Q: What surface of the target is the binder meant to cover?

A: The target is a bacterial MORN repeat variant, and the site spans a set of strands and the helices beside them, mixing hydrophobic side chains with polar and charged ones. Every verdict on binding here comes from a prediction, and the structures too are computed rather than measured.

Q: The target sequence is: MKIRKCFLLVMSLVSINFLNLNASESLVSSMKLNLAQKNDKKIFTIEIYQANGKLSSRSEYELKDKNIEKNEIKKLYELEKLGKIDYSSKIIEQYYENGNLKSRLTDIHTKETLEEYDENGKLINEECGE

The starting design, a 64-residue minibinder, is: DEVEVDVSAGGSSLERIIMILEYILYELQQQEKIQKFKGKPDPELTALIELLKFIIRILRRKAQ

Structure prediction before any mutation:
């Protein structure tokens, strides 16, 4: 009895601490998937919104396969969960609770760039990894 | 030419909990990618991600 209760308490505290930290910062409530064609390219976008209606995160994939149909958008999301999207470029953005950009990671395979911002929108770090 | 899918629409209470946990998992995985890019991996974040994956798997079996 004592060991089971200690295990459950530890698991609860770990989960509460990590979930409360992230949930308090963003309080995520919805996801939108978008597939668009722009300049002969297919752009797959995943957006997560906070309960206050502001963006929490955004991922954008420029797809190598230009023939992907609109009805395949849920299939694309399943591939993304597996890390199997075949992209020519990827952008990952995270936002503060106030809706300001926190970070942007851009990956074009030959170059990766990370931009980091403070809560007021000031660029505070920029890193390149080739 | 655009297709938007709003996945926040209702369902059973368990299905909604699973969806919210999946959104949180997605957010944490993006944070982990950024930390790894910076050469500052956080093993506590990685452990939380794996724990959350496990919790979601259990809840999905219960939702069958």

Call the best binder so far the parent sequence. If Asp1Thr, Val3Ile and Leu48Phe go into it, is the complex more or less stable?

A: About equally stable, by prediction. The changes sit in the binder's opening loop, first strand and second helix. Neither the start nor the mutant settles into a reliable position on the target, so there are no contacts to compare, and the start remains the parent sequence.

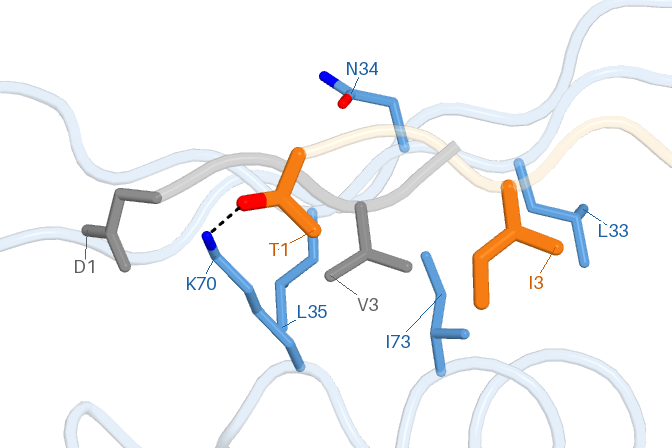
Val3Ile and Asp1Thr near target Leu33, Leu35 and Lys70, with old side chains gray, new ones orange and target residues blue. Each close-up shows one of several predicted models, with close polar atoms joined by dashes; a bond that most other predictions lack is treated as absent in the text.

Q: Is the mutant with Glu2Pro and Glu4Val a weaker or stronger partner?

A: Stronger, it appears from the prediction, and it becomes the parent sequence. The binder now has a defined placement: Pro2 in its opening loop rests against target Lys32 and Asn34, and Val4 in its strand meets the same lysine. Valine favors strands and proline restricts the backbone, so together they may prepare this segment for docking.

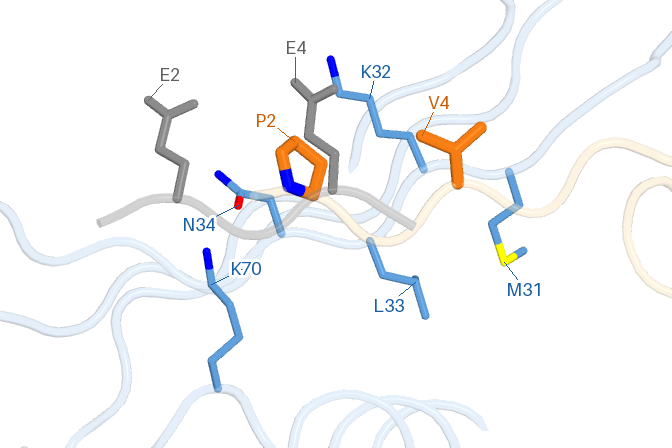
Glu2Pro and Glu4Val beside target Lys32, Leu33 and Asn34.

Q: Does binding rise after Glu27Gln, Leu45Val and Leu48Ile?

A: No, predicted binding falls, and the parent sequence stays. Binder Glu27, in the first helix, lies against target Ile48 and hydrogen-bonds to target Ser56, Ser57 and Gln94, while the two second-helix leucines make no lasting contact. The mutant cannot be placed reliably. The serine hydroxyls may prefer a carboxylate, though the leucine changes could also disturb the binder's fold.

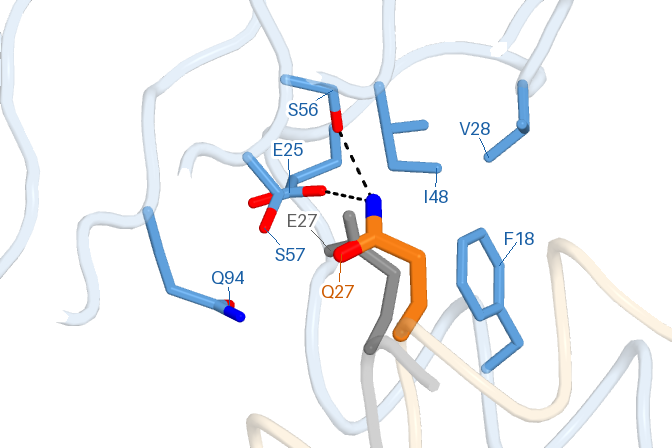
Glu27Gln with target Ile48, Ser56, Ser57 and Gln94.

Q: Do Pro2Gln and Gln31Asn cost us anything?

A: Yes, some predicted binding is lost, so neither is kept. Binder Gln2 trades proline's contact with target Lys32 for target Ala36 and hydrogen-bonds to target Asn34. Binder position 31, in the first helix, only grazes target Gln94 either way. The binder shifts, bringing its Leu21 against target Val14, but these contacts do not clearly explain the decline.

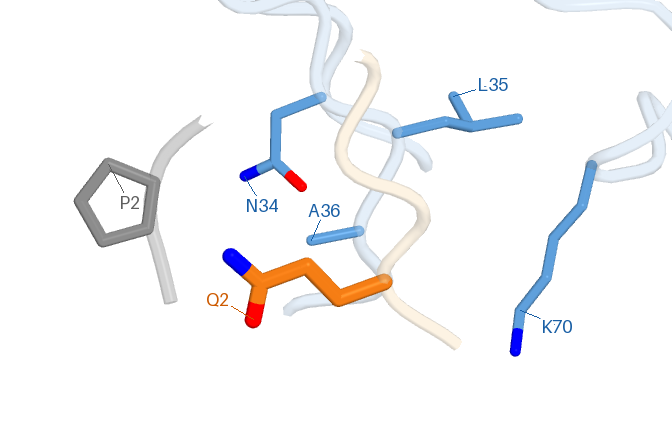
Pro2Gln near target Asn34, Leu35 and Ala36.

Q: With Glu27Ala and Lys33Arg, would the complex be more or less stable?

A: Less stable in the model, with no dependable docking, and both are dropped. Alanine cannot make the side-chain hydrogen bonds of binder Glu27. Further along that helix, binder Lys33 touches target Ile92 and Leu105 but sits near the like charge of target Lys90, and arginine keeps that charge. Either change could contribute.

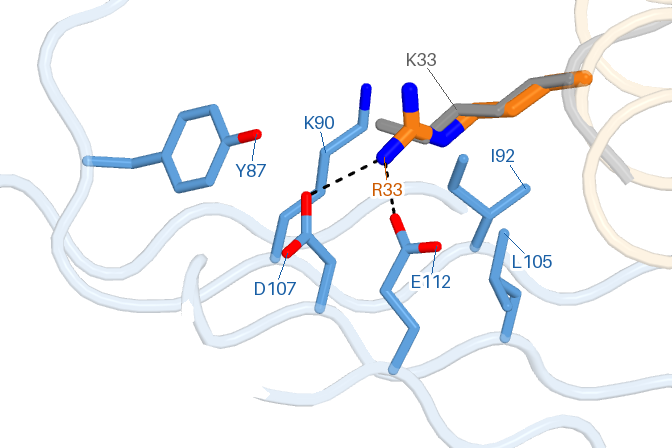
Lys33Arg among target Lys90, Ile92 and Leu105.

Q: Do Asp6Asn and Tyr23Ile make a weaker or stronger partner?

A: Apparently neither, as modelled, so the parent sequence stands. In the binder's strand, Asn6 only brushes target Ser30, where aspartate sits snugly. In its first helix, Ile23 keeps tyrosine's hydrophobic partners, target Val28, Met31 and Ile48, but gives up target Ser29 and Ser30. The aromatic ring seems dispensable.

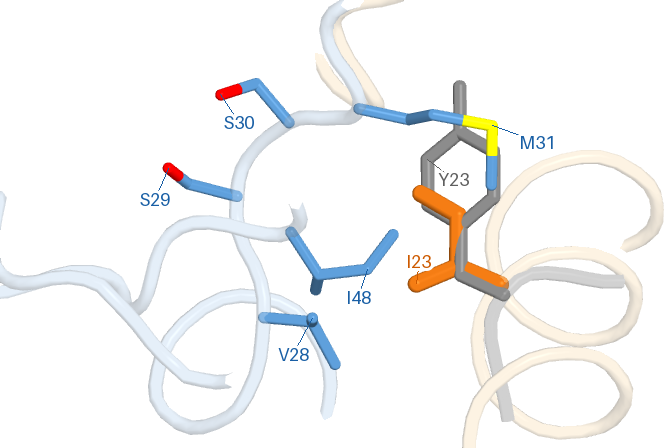
Tyr23Ile with target Val28, Met31 and Ile48.

Q: Does binding go up with Ile20Leu and Lys38His?

A: No, it is predicted to fall, and the mutant, whose placement is uncertain, is set aside. Both changes are in the first helix. Binder Ile20 hardly reaches the target, whereas binder Lys38 lies along target Leu114 and forms a salt bridge with target Glu116. Histidine, shorter and mostly neutral, probably cannot replace that pairing.

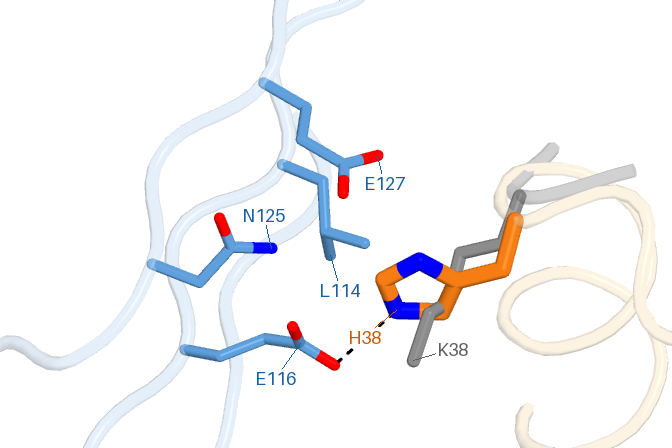
Lys38His near target Leu114, Glu116 and Glu127.

Q: Is there a cost to Tyr23Thr, Glu27Lys and Lys38Leu?

A: Yes, computed binding suffers, no clear docking emerges, and none is kept. Threonine offers less surface to target Met31 and Ile48, lysine reverses the charge facing target Ser56 and Ser57, and leucine cannot form a salt bridge with target Glu116. Any of these could matter.

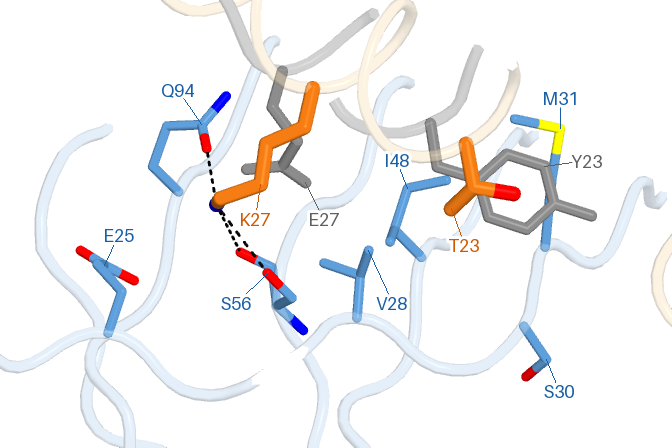
Glu27Lys and Tyr23Thr with target Met31, Ile48 and Ser56.

Q: If Asp1Pro, Tyr23Trp and Phe37Met go in, how stable is the complex?

A: About as stable as before, the prediction says, so the parent sequence is unchanged. Binder Pro1 loses a backbone hydrogen bond with target Lys70, and binder Trp23 covers the same residues as tyrosine. Late in the first helix, binder Met37 keeps phenylalanine's contacts with target Leu105, Glu112 and Leu114, suggesting that this patch accepts another large hydrophobic side chain.

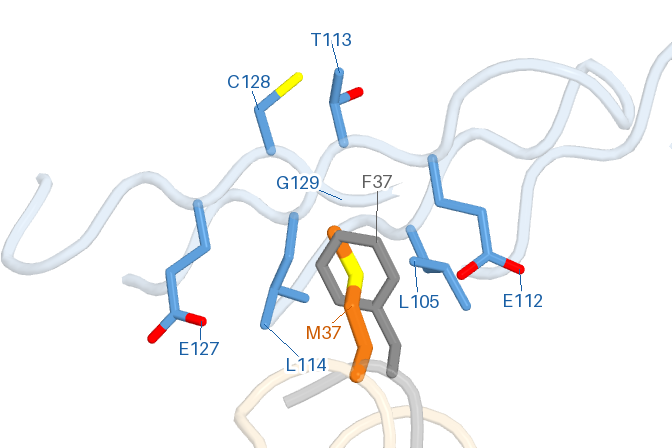
Phe37Met beside target Leu105, Glu112 and Leu114.

Q: Is the mutant carrying Val5Ile, Gly10Lys and Lys36Arg a weaker or stronger partner?

A: Weaker, it appears from the model, and it is not kept. Binder Val5 makes a backbone-to-backbone hydrogen bond with target Met31, whereas isoleucine only skims target Met31 and Leu33. Binder positions 10 and 36 have no persistent contact before or after. Looser strand pairing is a plausible cause, as is losing a flexible loop glycine.

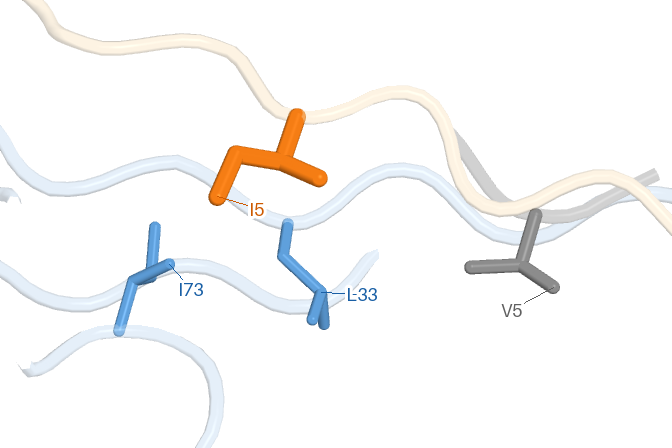
Val5Ile with target Leu33 and Ile73.

Q: Does binding rise after Val7Lys and Ile20Thr?

A: No, it is expected to fall, and the parent sequence stays. Binder Val7, in the loop after the strand, rests on target Ser29 and pairs with its backbone, while binder Ile20 is only at the fringe of the interface. The mutant has no trustworthy placement, perhaps because two hydrophobic side chains become charged or polar.

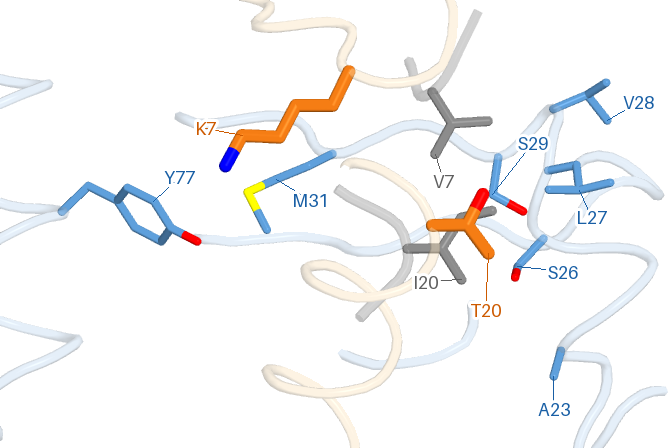
Val7Lys and Ile20Thr near target Val28, Ser29 and Met31.

Q: Do Tyr23Ile and Lys33Ile cost us anything?

A: No, the mutant gains predicted binding and becomes the parent sequence. Binder Ile23 covers less than tyrosine, touching target Ser30 and Ile48. Binder Ile33 keeps contact with target Ile92 and removes the positive charge beside target Lys90. Since Tyr23Ile also appears in an earlier neutral mutant, relief of repulsion is the likelier reason, although neither change is tested alone.

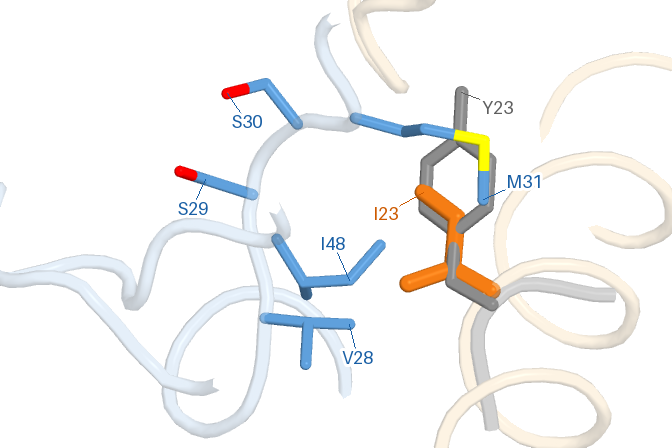
Tyr23Ile with target Ser30, Met31 and Ile48.

Q: Would Leu14Gln and Phe37Gln leave the complex more or less stable?

A: Less stable, by prediction, so both are dropped. Early in the first helix, binder Leu14 leans on target Phe18, a contact glutamine loses. Binder Gln37 still reaches target Leu105 and adds a hydrogen bond to target Glu112, but lets go of target Leu114 and Gly129. The new bond apparently fails to repay the lost hydrophobic packing.

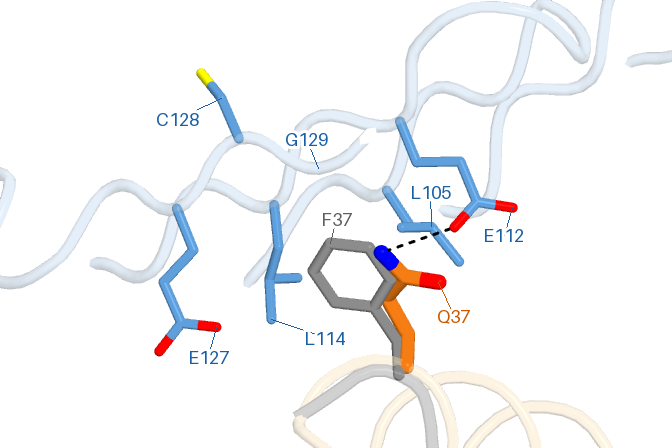
Phe37Gln among target Leu105, Glu112 and Leu114.

Q: What about Ile17Thr, Tyr26His and Leu28His: a weaker or stronger partner?

A: Stronger, the model suggests, and all three first-helix changes carry forward. Binder Thr17 still touches target Phe18. Binder His26 loses target Met31 but preserves tyrosine's packing against target Ile46 and Ile48 and its hydrogen bond to target Ser59. Binder His28 gives up leucine's contact with target Cys6. The benefit may be indirect, since binder Glu22 gains a hydrogen bond to target Tyr77 and a salt bridge with target Lys81.

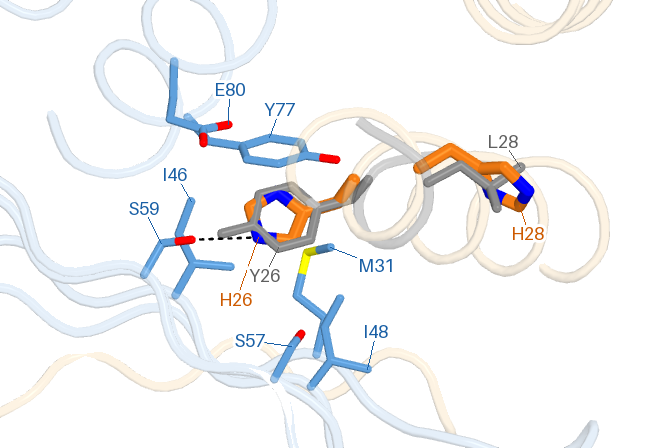
Tyr26His and Leu28His with target Ile46, Ile48 and Ser59.

Q: Does binding increase with Asp1Asn, His26Ser and Lys38Gly?

A: No, predicted binding falls steeply, and none is kept. Binder Asp1 and Lys38 lose their salt bridges with target Lys70 and Glu116, respectively. Binder Ser26 scarcely reaches target Ile46 and Ile48 and lacks the bond to target Ser59. Glycine may also weaken the helix, and new contacts from the second helix do not seem to compensate.

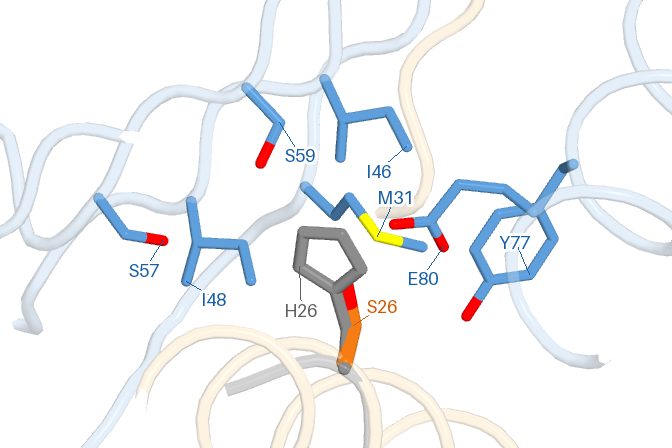
His26Ser near target Ile46, Ile48 and Ser59.

Q: Do we give up any binding with Ile20Ala and Gln31Asp?

A: No, computed binding improves, making this the parent sequence. Binder Ala20 drops a contact with target Leu21, while binder Asp31 turns a glancing touch on target Gln94 into a hydrogen bond. Binder Val3 and Val5 also gain backbone pairing with target Leu35 and Leu33. The carboxylate probably suits the glutamine amide, and the smaller alanine may let the binder settle differently.

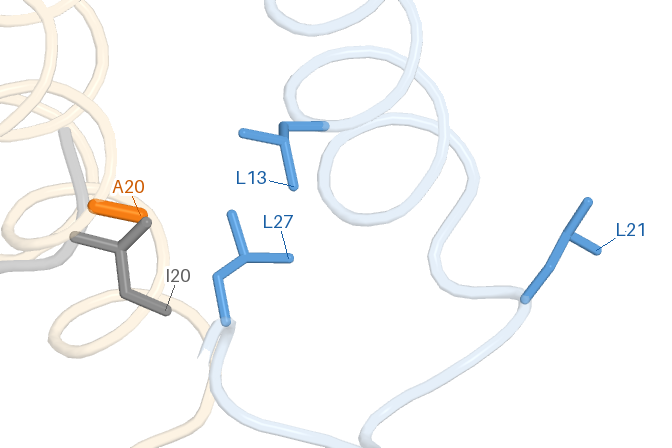
Ile20Ala with target Leu13, Leu21 and Leu27.

Q: If Glu27Phe and Leu51Arg go in, is the complex more or less stable?

A: Far less stable in the prediction, so the parent sequence stays. Binder Phe27 still touches target Ile48 but cannot hydrogen-bond to target Ser56 and Ser57, and binder Gln30 loses its bond to the backbone of target Arg58. Binder position 51, in the second helix, has no regular target contact either way, though arginine there might upset the fold.

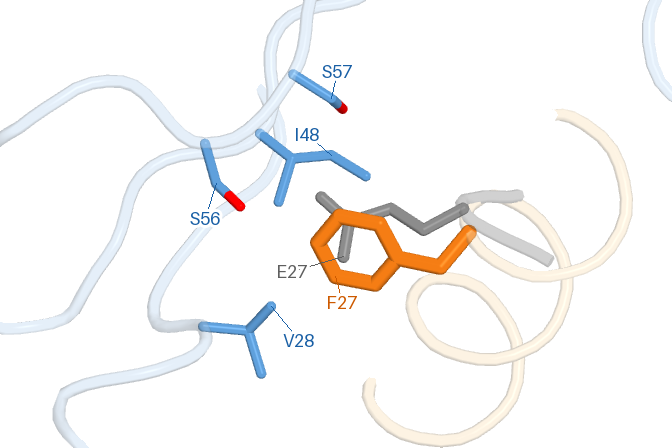
Glu27Phe beside target Ile48, Ser56 and Ser57.

Q: Is the mutant with Val5Phe, Ile24Val and Glu27Phe a weaker or stronger partner?

A: Weaker, going by the model, and it is not kept. Binder Phe27 again lacks the serine hydrogen bonds, while nearby binder Val24 picks up target Leu21. The binder shifts and its strand slips in register: Phe5 pairs with target Met31 instead of target Leu33, which binder Val3 takes over. Both the slip and the missing bonds may contribute.

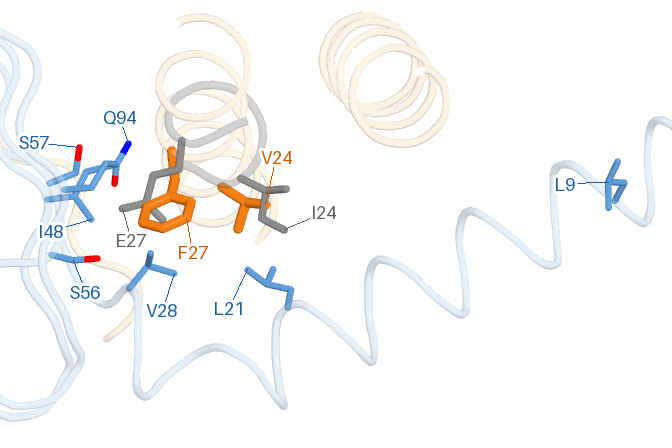
Glu27Phe and Ile24Val with target Leu21, Val28 and Ser57.

Q: Which design comes out best overall?

A: The one combining Glu2Pro, Glu4Val, Ile17Thr, Ile20Ala, Tyr23Ile, Tyr26His, Leu28His, Gln31Asp and Lys33Ile. It is predicted to bind far better than the start, with a confidently modelled interface.

Its sequence is: DPVVVDVSAGGSSLERTIMALEIILHEHQQDEIIQKFKGKPDPELTALIELLKFIIRILRRKAQ

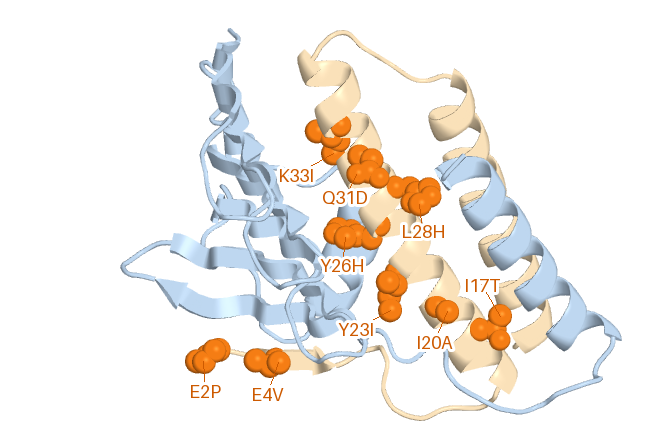
The whole final complex, with the target pale blue, the binder pale orange and side chains that differ from the start as orange spheres.

Q: So what does this target want from a binder?

A: The predictions favor a paired strand alongside a helix that mixes hydrophobic and polar contacts. In the strand and the loop after it, binder Val3, Val5 and Val7 pair with the backbones of target Leu35, Leu33 and Met31.

On the helix, they favor hydrophobic side chains at binder position 23, against target Met31 and Ile48, and at 33, against target Ile92, with a large one at 37 over target Leu105 and Leu114. Binder position 26 suits a ring that can both pack and hydrogen-bond to target Ser59. Binder Glu27, Gln30 and Asp31 supply hydrogen bonds to the target's serines and Gln94, while binder Glu22 and Lys38 form salt bridges with target Lys81 and Glu116.

Every mutant replacing binder Glu27 or Lys38, or enlarging binder Val5, fares worse. The predictions also discourage a small side chain at binder position 26, a polar one at 37 and a positive charge near target Lys90. Because the changes always come in groups, each of these preferences remains an inference.